The target is the bacterial UPF0235 protein GW756_03580, or possibly one domain of it.

Target sequence: MEFLASLKAQLKSKKDLKLKVKVTPSAPRSEIFDQLADGTLKVRLQAPPENGKANKALLKLLQKEFNAEAEIISGETSSKKQIRLDSREEP

Starting nanobody, numbered sequentially along the chain: QVQLQESGGGLVQAGGSLRLSCAASGSTISNYITGWYRQAPGKEREFVAGIARDGDTYYADSVKGRFTISRDNAKNTVYLQMNSLKPEDTAVYYCAVRESPTRYGFPLRPRRYDYWGQGTQVTVSS

Predicted starting complex, target first:
């Protein structure tokens, strides 16, 4: 997907990146599948929403996709979240 | 703002155990992500173990199975239990904390940590 390549290039250049995501839990598989007009990534997660399982699955997916460390900086109980990615390369 | 004091270091024979303490003051330790780092002479500071706000723990591969990080909120203290110590574990051990806006995420990079202790020496003899 072209939008993922663009985000990966930004992360490589700037060493960190903030993302907006909209999450749908309890899906058949975990994937980033679309981007909204405002740049928000649409994400499906196989994990259920309760007990932080969806949040941990989201971070695992993003860390693998971007080869980065990830944290939720807002929206931990909302479908709409803000994520910080930190590149694993030294700045 | 938080202040950190490490203790529990010392000289121990290989195979022995030590427990390090990181006592926090000025703030509540459970509001922070806490990490233990170590630095041997002539080497870069390296991650050892960490505990996230939600209580999840993380370990460097070199210490996994031997070291255990824990948090005692009543004592405002984070511990590092070090078992089966090896000469390669010889280093100055530092605790560090950073604020996290939510309970989720644990960056391993030292540049993300705002407050550091002064360090405690651990020496493992053969």
């Amino acid at each position: 997907m072209e939008f993922l390549a663009s985000l990966k290039a930004q992360l490589k250049s700037k060493k960190d990146l903030k993302l907006k995501v909209k999450v749908t839990p309890s899906a058949p598989r975990s994937e980033i599948f679309d981007q909204l007009a405002d740049g928000t990534l649409k994400v499906r997660l196989q994990a259920p929403p309760e007990n932080g399982k969806a949040n941990k699955a989201l971070l695992k997916l993003l860390q693998k996709e971007f080869n980065a460390e990830a944290e939720i900086i807002s929206g931990e109980t909302s479908s709409k979240k803000q994520i910080r990615l930190d590149s694993r390369e030294e700045p | 703002q938080v202040q950190l004091q490490e203790s529990g270091g010392g000289l121990v024979q290989a195979g022995g155990s030590l427990r390090l303490s990181c006592a926090a003051s000025g703030s509540t330790i459970s509001n922070y992500i806490t990490g233990w780092y170590r630095q041997a002479p002539g080497k870069e500071r390296e991650f050892v173990a960490g505990i996230a706000r939600d209580g999840d723990t993380y370990y460097a591969d070199s210490v996994k199975g031997r070291f255990t990080i824990s948090r005692d909120n009543a004592k405002n203290t984070v511990y590092l239990q070090m078992n089966s110590l090896k000469p390669e574990d010889t280093a100055v051990y530092y605790c560090a904390v950073r604020e996290s806006p939510t309970r989720y995420g644990f960056p391993l990079r030292p540049r993300r940590y705002d407050y550091w202790g002064q360090g405690t020496q651990v020496t493992v003899s053969s």

Every structure and every effect on binding described here comes from computation rather than experiment.

## Step 1: T102I

In the binder's CDR3 loop, T102 hydrogen-bonds to the backbone of target I72 and lies against I72, I73 and E76. Compared with the parent sequence, meaning the best design so far, T102I is predicted to reduce affinity greatly. No reliable bound structure emerges. Isoleucine keeps threonine's branching but is larger and has no hydroxyl, so crowding or the lost hydrogen bond may be responsible. Here and throughout, a variant replaces the parent only if it is predicted to do better.

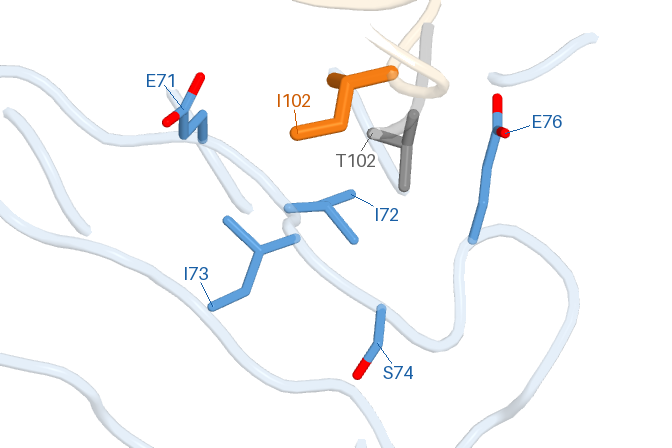
T102I near target I72, I73 and E76, with the old side chain in gray, the new one in orange and target residues in blue. Each close-up shows one of several predicted models, with close polar atoms joined by dashes; the text counts only contacts that most of the models share.

## Step 2: G105Q

Binder G105, also in CDR3, only grazes target L59, A70 and E71. The G105Q variant probably binds the target worse, and its position on the target is uncertain. Glycine may be needed because space is tight, or because the loop takes a shape that other residues adopt less easily.

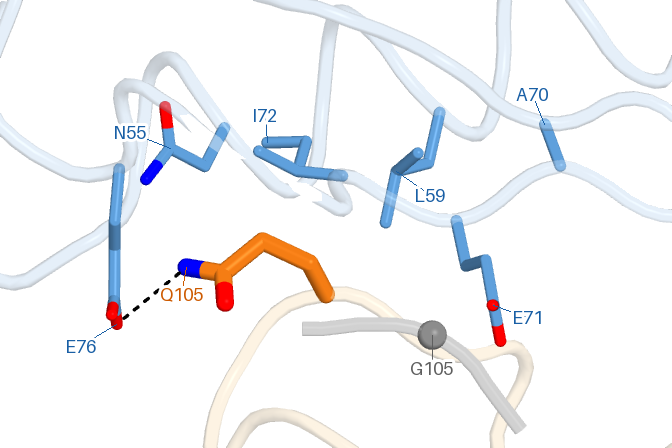
G105Q near target L59, A70, E71 and I72.

## Step 3: G105D

The same glycine, lightly touching target L59, A70 and E71, now becomes aspartate. G105D is expected to weaken binding severely, and it too lacks a dependable binding mode. Aspartate is smaller than glutamine yet fares worse, which suggests that a negative charge near target E71 adds to the cost of losing glycine.

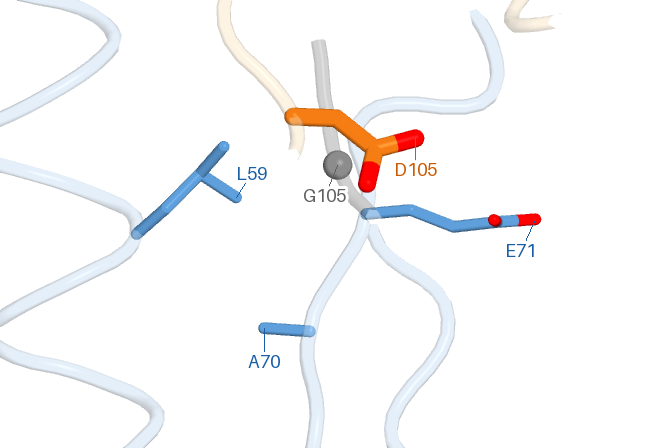
G105D beside target L59, A70 and E71.

## Step 4: R98Y, S100R, L108N and R111K

In the parent's CDR3, R98 forms a salt bridge with target E71, S100 brushes E71, L108 rests against E69, and R111 pairs with D86. Together, these substitutions are predicted to weaken the interaction greatly. The variant cannot be placed with confidence. Losing the charge at binder position 98 is a plausible cause, but no single substitution can be blamed.

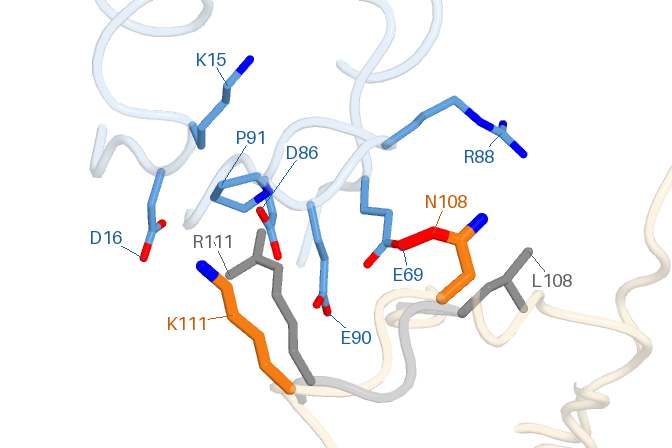
R111K and L108N near target D16, E69, D86 and R88.

## Step 5: P110A

Binder P110 lies in CDR3 and makes no persistent contact with the target. All told, the P110A variant is predicted to bind more strongly, and it becomes the parent sequence. The alanine makes no steady contact either, so direct interactions do not explain the gain. Removing proline's ring may let the neighbouring binder residues settle more comfortably.

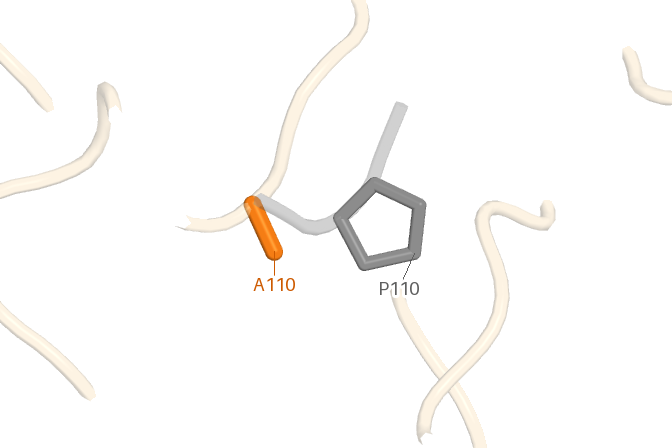
P110A, with no target residue close enough to be drawn.

## Step 6: F106I

Binder F106 shares a main-chain hydrogen bond with A70, on a target strand. Relative to the parent sequence, F106I is expected to bind worse. The isoleucine loses that bond and only skims target E69, A70 and E71, although the backbone of binder R103 gains a hydrogen bond to target E76. Since any residue here could in principle make the lost bond, the side chain probably acts indirectly, by positioning the loop in this particular sequence.

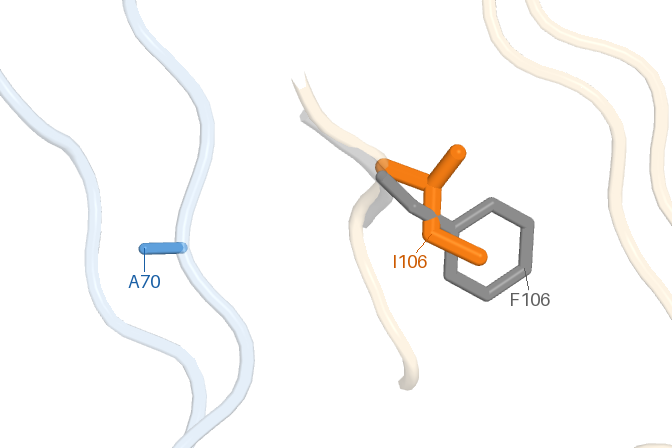
F106I next to target A70.

## Step 7: R103A

Binder R103 forms a salt bridge with E76, in a target loop. R103A is predicted to reduce affinity for the target. Alanine hardly reaches E76, and a new hydrogen bond from binder R109 to the backbone of target E89 evidently does not compensate. A long, positive side chain seems to suit this acidic neighbour.

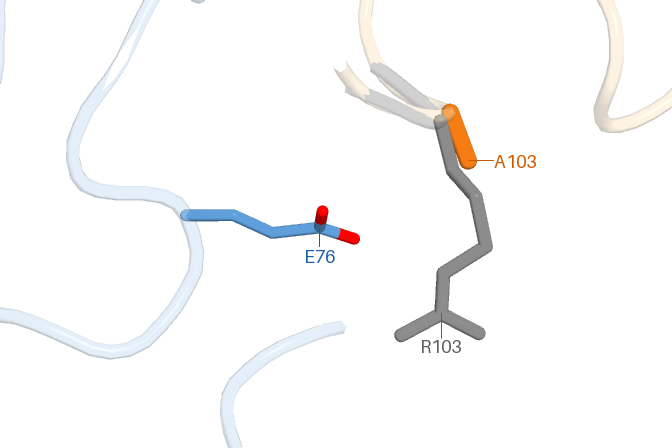
R103A next to target E76.

## Step 8: S100A, T102S, R103K and L108Y

Binder S100 has no lasting target contact in this parent, T102 bonds to the backbone of target I72, and R103 pairs with E76. Binder L108 touches target E69 and R88, while its backbone bonds to D86. The combined variant probably binds far worse, and no trustworthy complex is obtained. Serine keeps the hydroxyl and lysine keeps the charge, so preserving functional groups appears insufficient, although the bulky tyrosine could equally be the cause.

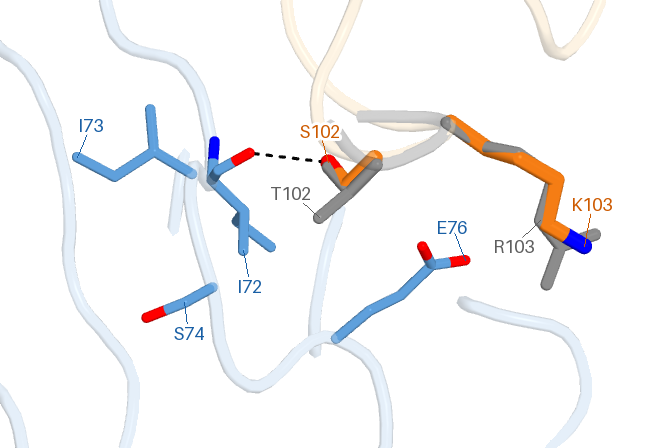
T102S and R103K near target I72, I73, S74 and E76.

## Step 9: Y104R

Binder Y104 lies against G52, N55 and K56 of a target helix, as well as I72 and E76, and its main chain hydrogen-bonds to that of I72. Y104R is expected to weaken binding sharply. The model finds no convincing placement for the variant. Arginine would replace a broad, flat ring with a flexible, charged chain beside target K56, so both poorer packing and repulsion are plausible.

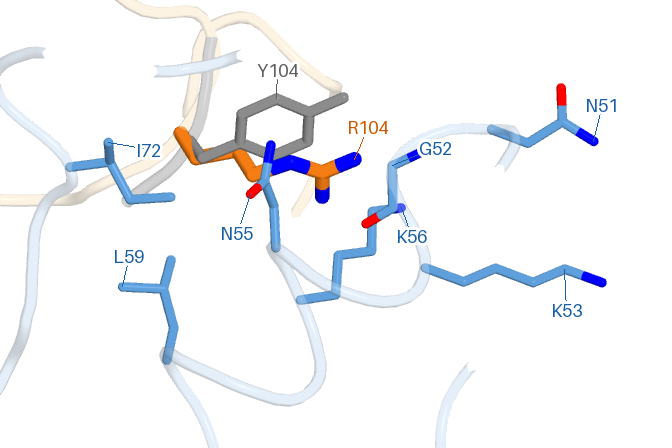
Y104R laid onto the parent's pose, near target G52, N55, K56 and I72.

## Step 10: R98N

Binder R98 pairs with target E71 while sitting close to the like charge of target R84. R98N is predicted to weaken the interaction greatly. Asparagine keeps no steady contact, and the nanobody shifts on the target. Binder D56 and Y58 now meet target K60, and the K64 residues of the two chains approach each other, while binder P101 loses target I73 and binder T102 loses target I72. The salt bridge to E71 therefore seems to help hold CDR3 in register along the strand.

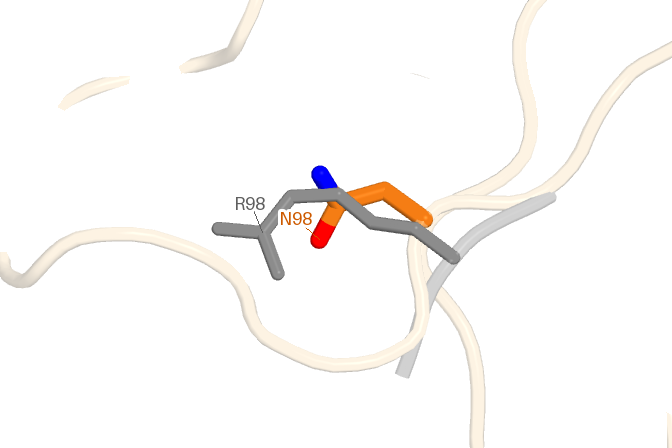
R98N with the parent laid onto the new pose, where no target residue is close enough to be drawn.

## Step 11: R103L, Y104F, L108V and R109Y

In the parent, R103 pairs with target E76, Y104 spans the target's helix and I72, and L108 contacts target E69, D86 and R88. Binder R109 touches target D86 and bonds to the backbone of S87. Taken as a whole, this variant is predicted to bind much more weakly, and its docking is unresolved. The lost charge at binder position 103 may contribute, as step 7 suggests, but the effects cannot be separated.

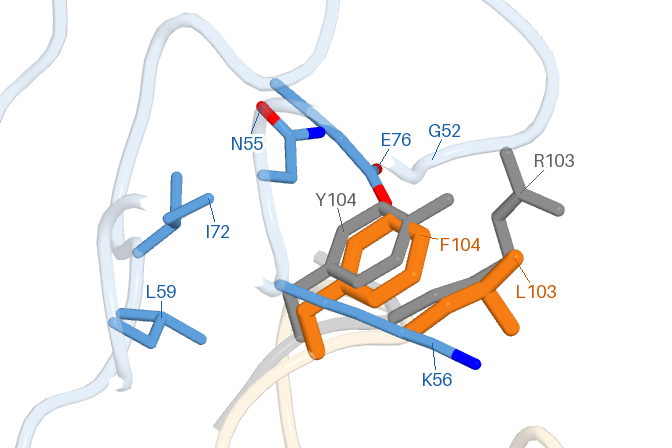
Y104F and R103L near target N55, K56, I72 and E76.

## Step 12: R98K, S100A, F106I and R112H

Binder R98 pairs with target E71, S100 has no stable contact, and F106 bonds through its main chain to target A70. Binder R112 forms salt bridges with target D16 and D86 but also presses against the positively charged R84. Against the parent sequence, the combination is expected to bind better, and all four substitutions are carried forward.

Binder K98 keeps the bridge to target E71, A100 stays out of contact, and H112 hydrogen-bonds to target D16 while resting on R84. Binder L108 and R109 gain contacts with target D86, including a salt bridge from R109. Unlike in step 6, binder I106 retains the bond to target A70, so its effect appears to depend on context. A largely neutral histidine may ease repulsion from R84, though the gain belongs only to the set.

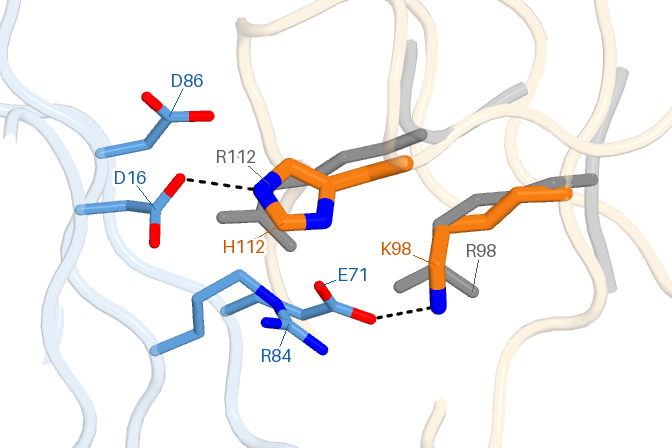
R112H and R98K near target D16, E71, R84 and D86.

## Step 13: R109L

Binder R109 now lies against target K15 and D86, engages D86 through both a salt bridge and its backbone, and bonds to the backbones of S87 and E89. R109L is predicted to enhance affinity, and the variant becomes the parent sequence.

Leucine gives up the side-chain polar interactions but keeps the backbone bond and sits against target K15, D16 and D86. Binder H112 gains packing with D16 and a hydrogen bond to D86, while binder Y58 loses contact with target E69. An uncharged side chain may suit the neighbourhood of K15 better and leave D86 free for the histidine.

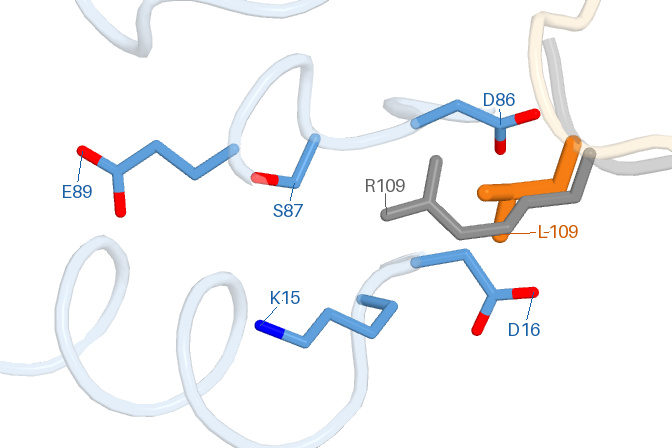
R109L among target K15, D16, D86, S87 and E89.

## Step 14: K98Y, Y104I, L109R and H112E

Binder K98 pairs with target E71, Y104 covers the target's helix and I72, L109 touches target K15, D16 and D86, and H112 bonds to both of those aspartates. This variant probably binds far worse, and no credible bound arrangement is found. Earlier steps argue against losing the charge at position 98, losing the ring at 104 and restoring arginine at 109. Glutamate would also face acidic partners, so several causes may combine.

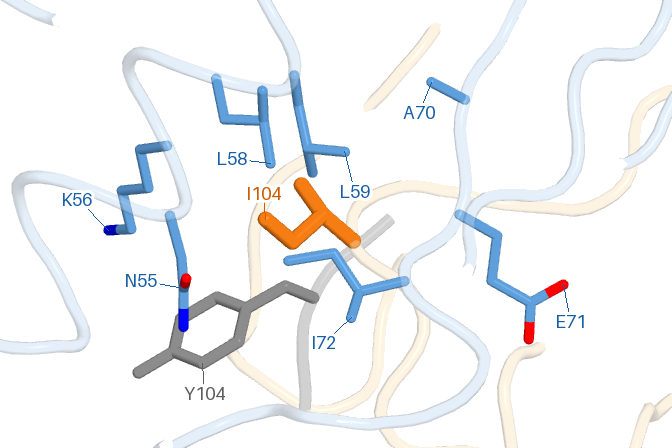
Y104I laid onto the parent's pose, near target N55, K56, L59 and I72.

## Step 15: P107F

Binder P107 makes only glancing contact with target E71, R84 and D86. P107F is expected to weaken binding markedly, and the resulting complex is too uncertain to interpret. The proline may fix a bend in CDR3, or these charged target residues may leave no suitable space for a large nonpolar ring.

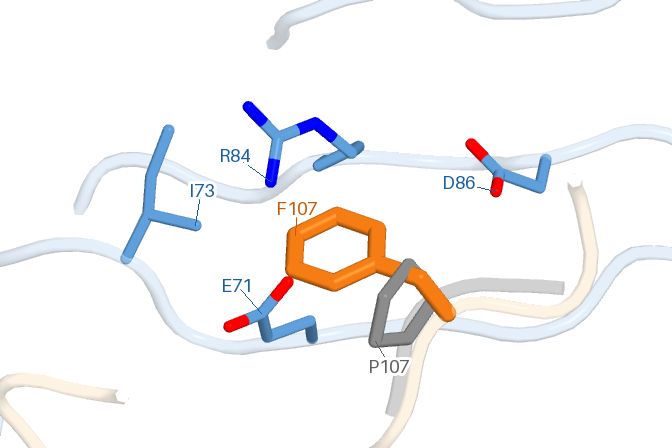
P107F laid onto the parent's pose, near target E71, I73, R84 and D86.

## Step 16: T34M, K98R, T102S and L108F

Binder T34, in CDR1, has no consistent target contact. Binder K98 pairs with target E71, T102 engages target I72, I73 and E76, and L108 touches target E69, D86 and R88. The predicted effect of these substitutions is a much weaker interaction.

The contacts change little and do not explain so large a loss. Binder M34 remains out of contact, R98 and F108 keep their predecessors' partners, and S102 keeps its hydrogen bond but no longer touches target I73. Threonine's methyl group may matter, since the unfavourable variant of step 8 also lacks it, but neither step isolates T102S.

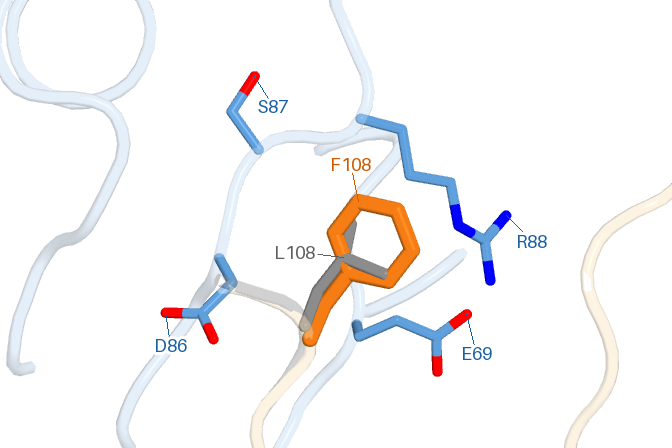
L108F near target E69, D86, S87 and R88.

## Step 17: L109Y

Binder L109 rests against target K15, D16 and D86, with its backbone bonded to D86. Overall, the L109Y variant is predicted to bind about as well as the parent, which is retained. Tyrosine keeps the contacts with K15 and D86 and adds hydrogen bonds to the backbones of target K15 and S87, but no longer touches D16. These gains and losses may roughly cancel.

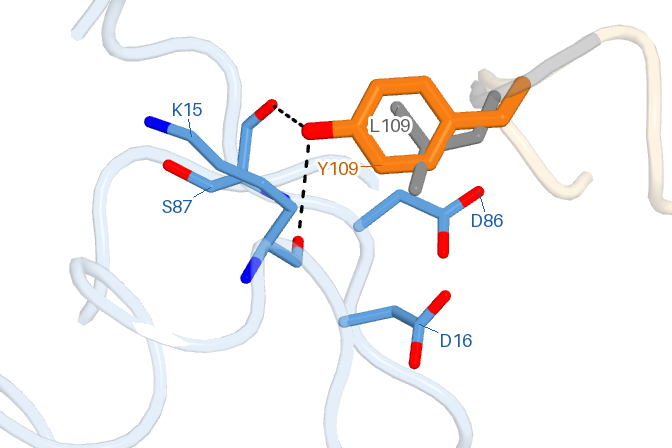
L109Y among target K15, D16, D86 and S87.

## Step 18: L109V

The same leucine, in contact with target K15, D16 and D86, is shortened to valine. Compared with the parent sequence, L109V is expected to bind far worse. Valine retains only the interactions with D86, and binder H112 loses its hydrogen bond to target D16. Arginine, leucine and tyrosine all reach K15 whereas valine does not, which suggests that this position needs length.

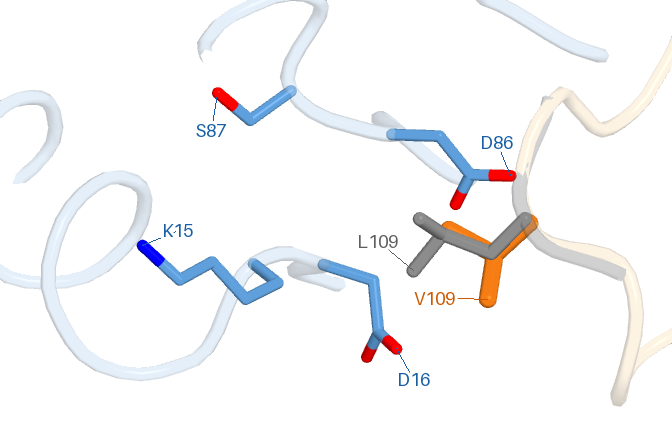
L109V near target K15, D16, D86 and S87.

## What the target favors

The best design is the variant from step 13, which carries R98K, S100A, F106I, R109L, P110A and R112H. It is predicted to bind far better than the starting nanobody, with a confidently modelled interface.

Final sequence: QVQLQESGGGLVQAGGSLRLSCAASGSTISNYITGWYRQAPGKEREFVAGIARDGDTYYADSVKGRFTISRDNAKNTVYLQMNSLKPEDTAVYYCAVKEAPTRYGIPLLARHYDYWGQGTQVTVSS

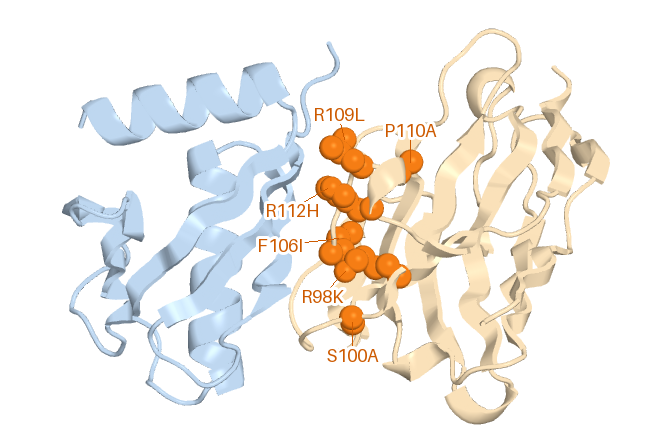
The final complex, with the target in pale blue, the binder in pale orange and the side chains that differ from the start as orange spheres.

The predictions favor a CDR3 that follows the target strand from E69 to I73, held by main-chain hydrogen bonds from binder Y104 to target I72 and from binder I106 to target A70. Around these bonds, they favor a long, positive side chain at binder position 98 for target E71, threonine at 102 against I72 and I73, arginine at 103 beside E76, and tyrosine at 104 against the helix. Binder D54 and D56 in CDR2 pair with target K56, while binder I33 and P101 touch target E71 and I73 respectively, although none of these binder residues is varied.

At the target patch formed by K15, D16, R84 and D86, the predictions favor an uncharged residue with enough reach at binder position 109, either leucine or tyrosine. Binder L108 and H112 also engage D86, and binder R111 pairs with D16, but their individual contributions are not isolated. Alanine is preferred to proline at binder position 110, despite making no steady contact.

The changes to avoid in the binder are removing the charge at 98 or 103, placing isoleucine at 102 or arginine at 104, and shortening 109 to valine. G105 and P107 are also best retained, because although they hardly contact the target, every replacement tried for them is predicted to weaken binding.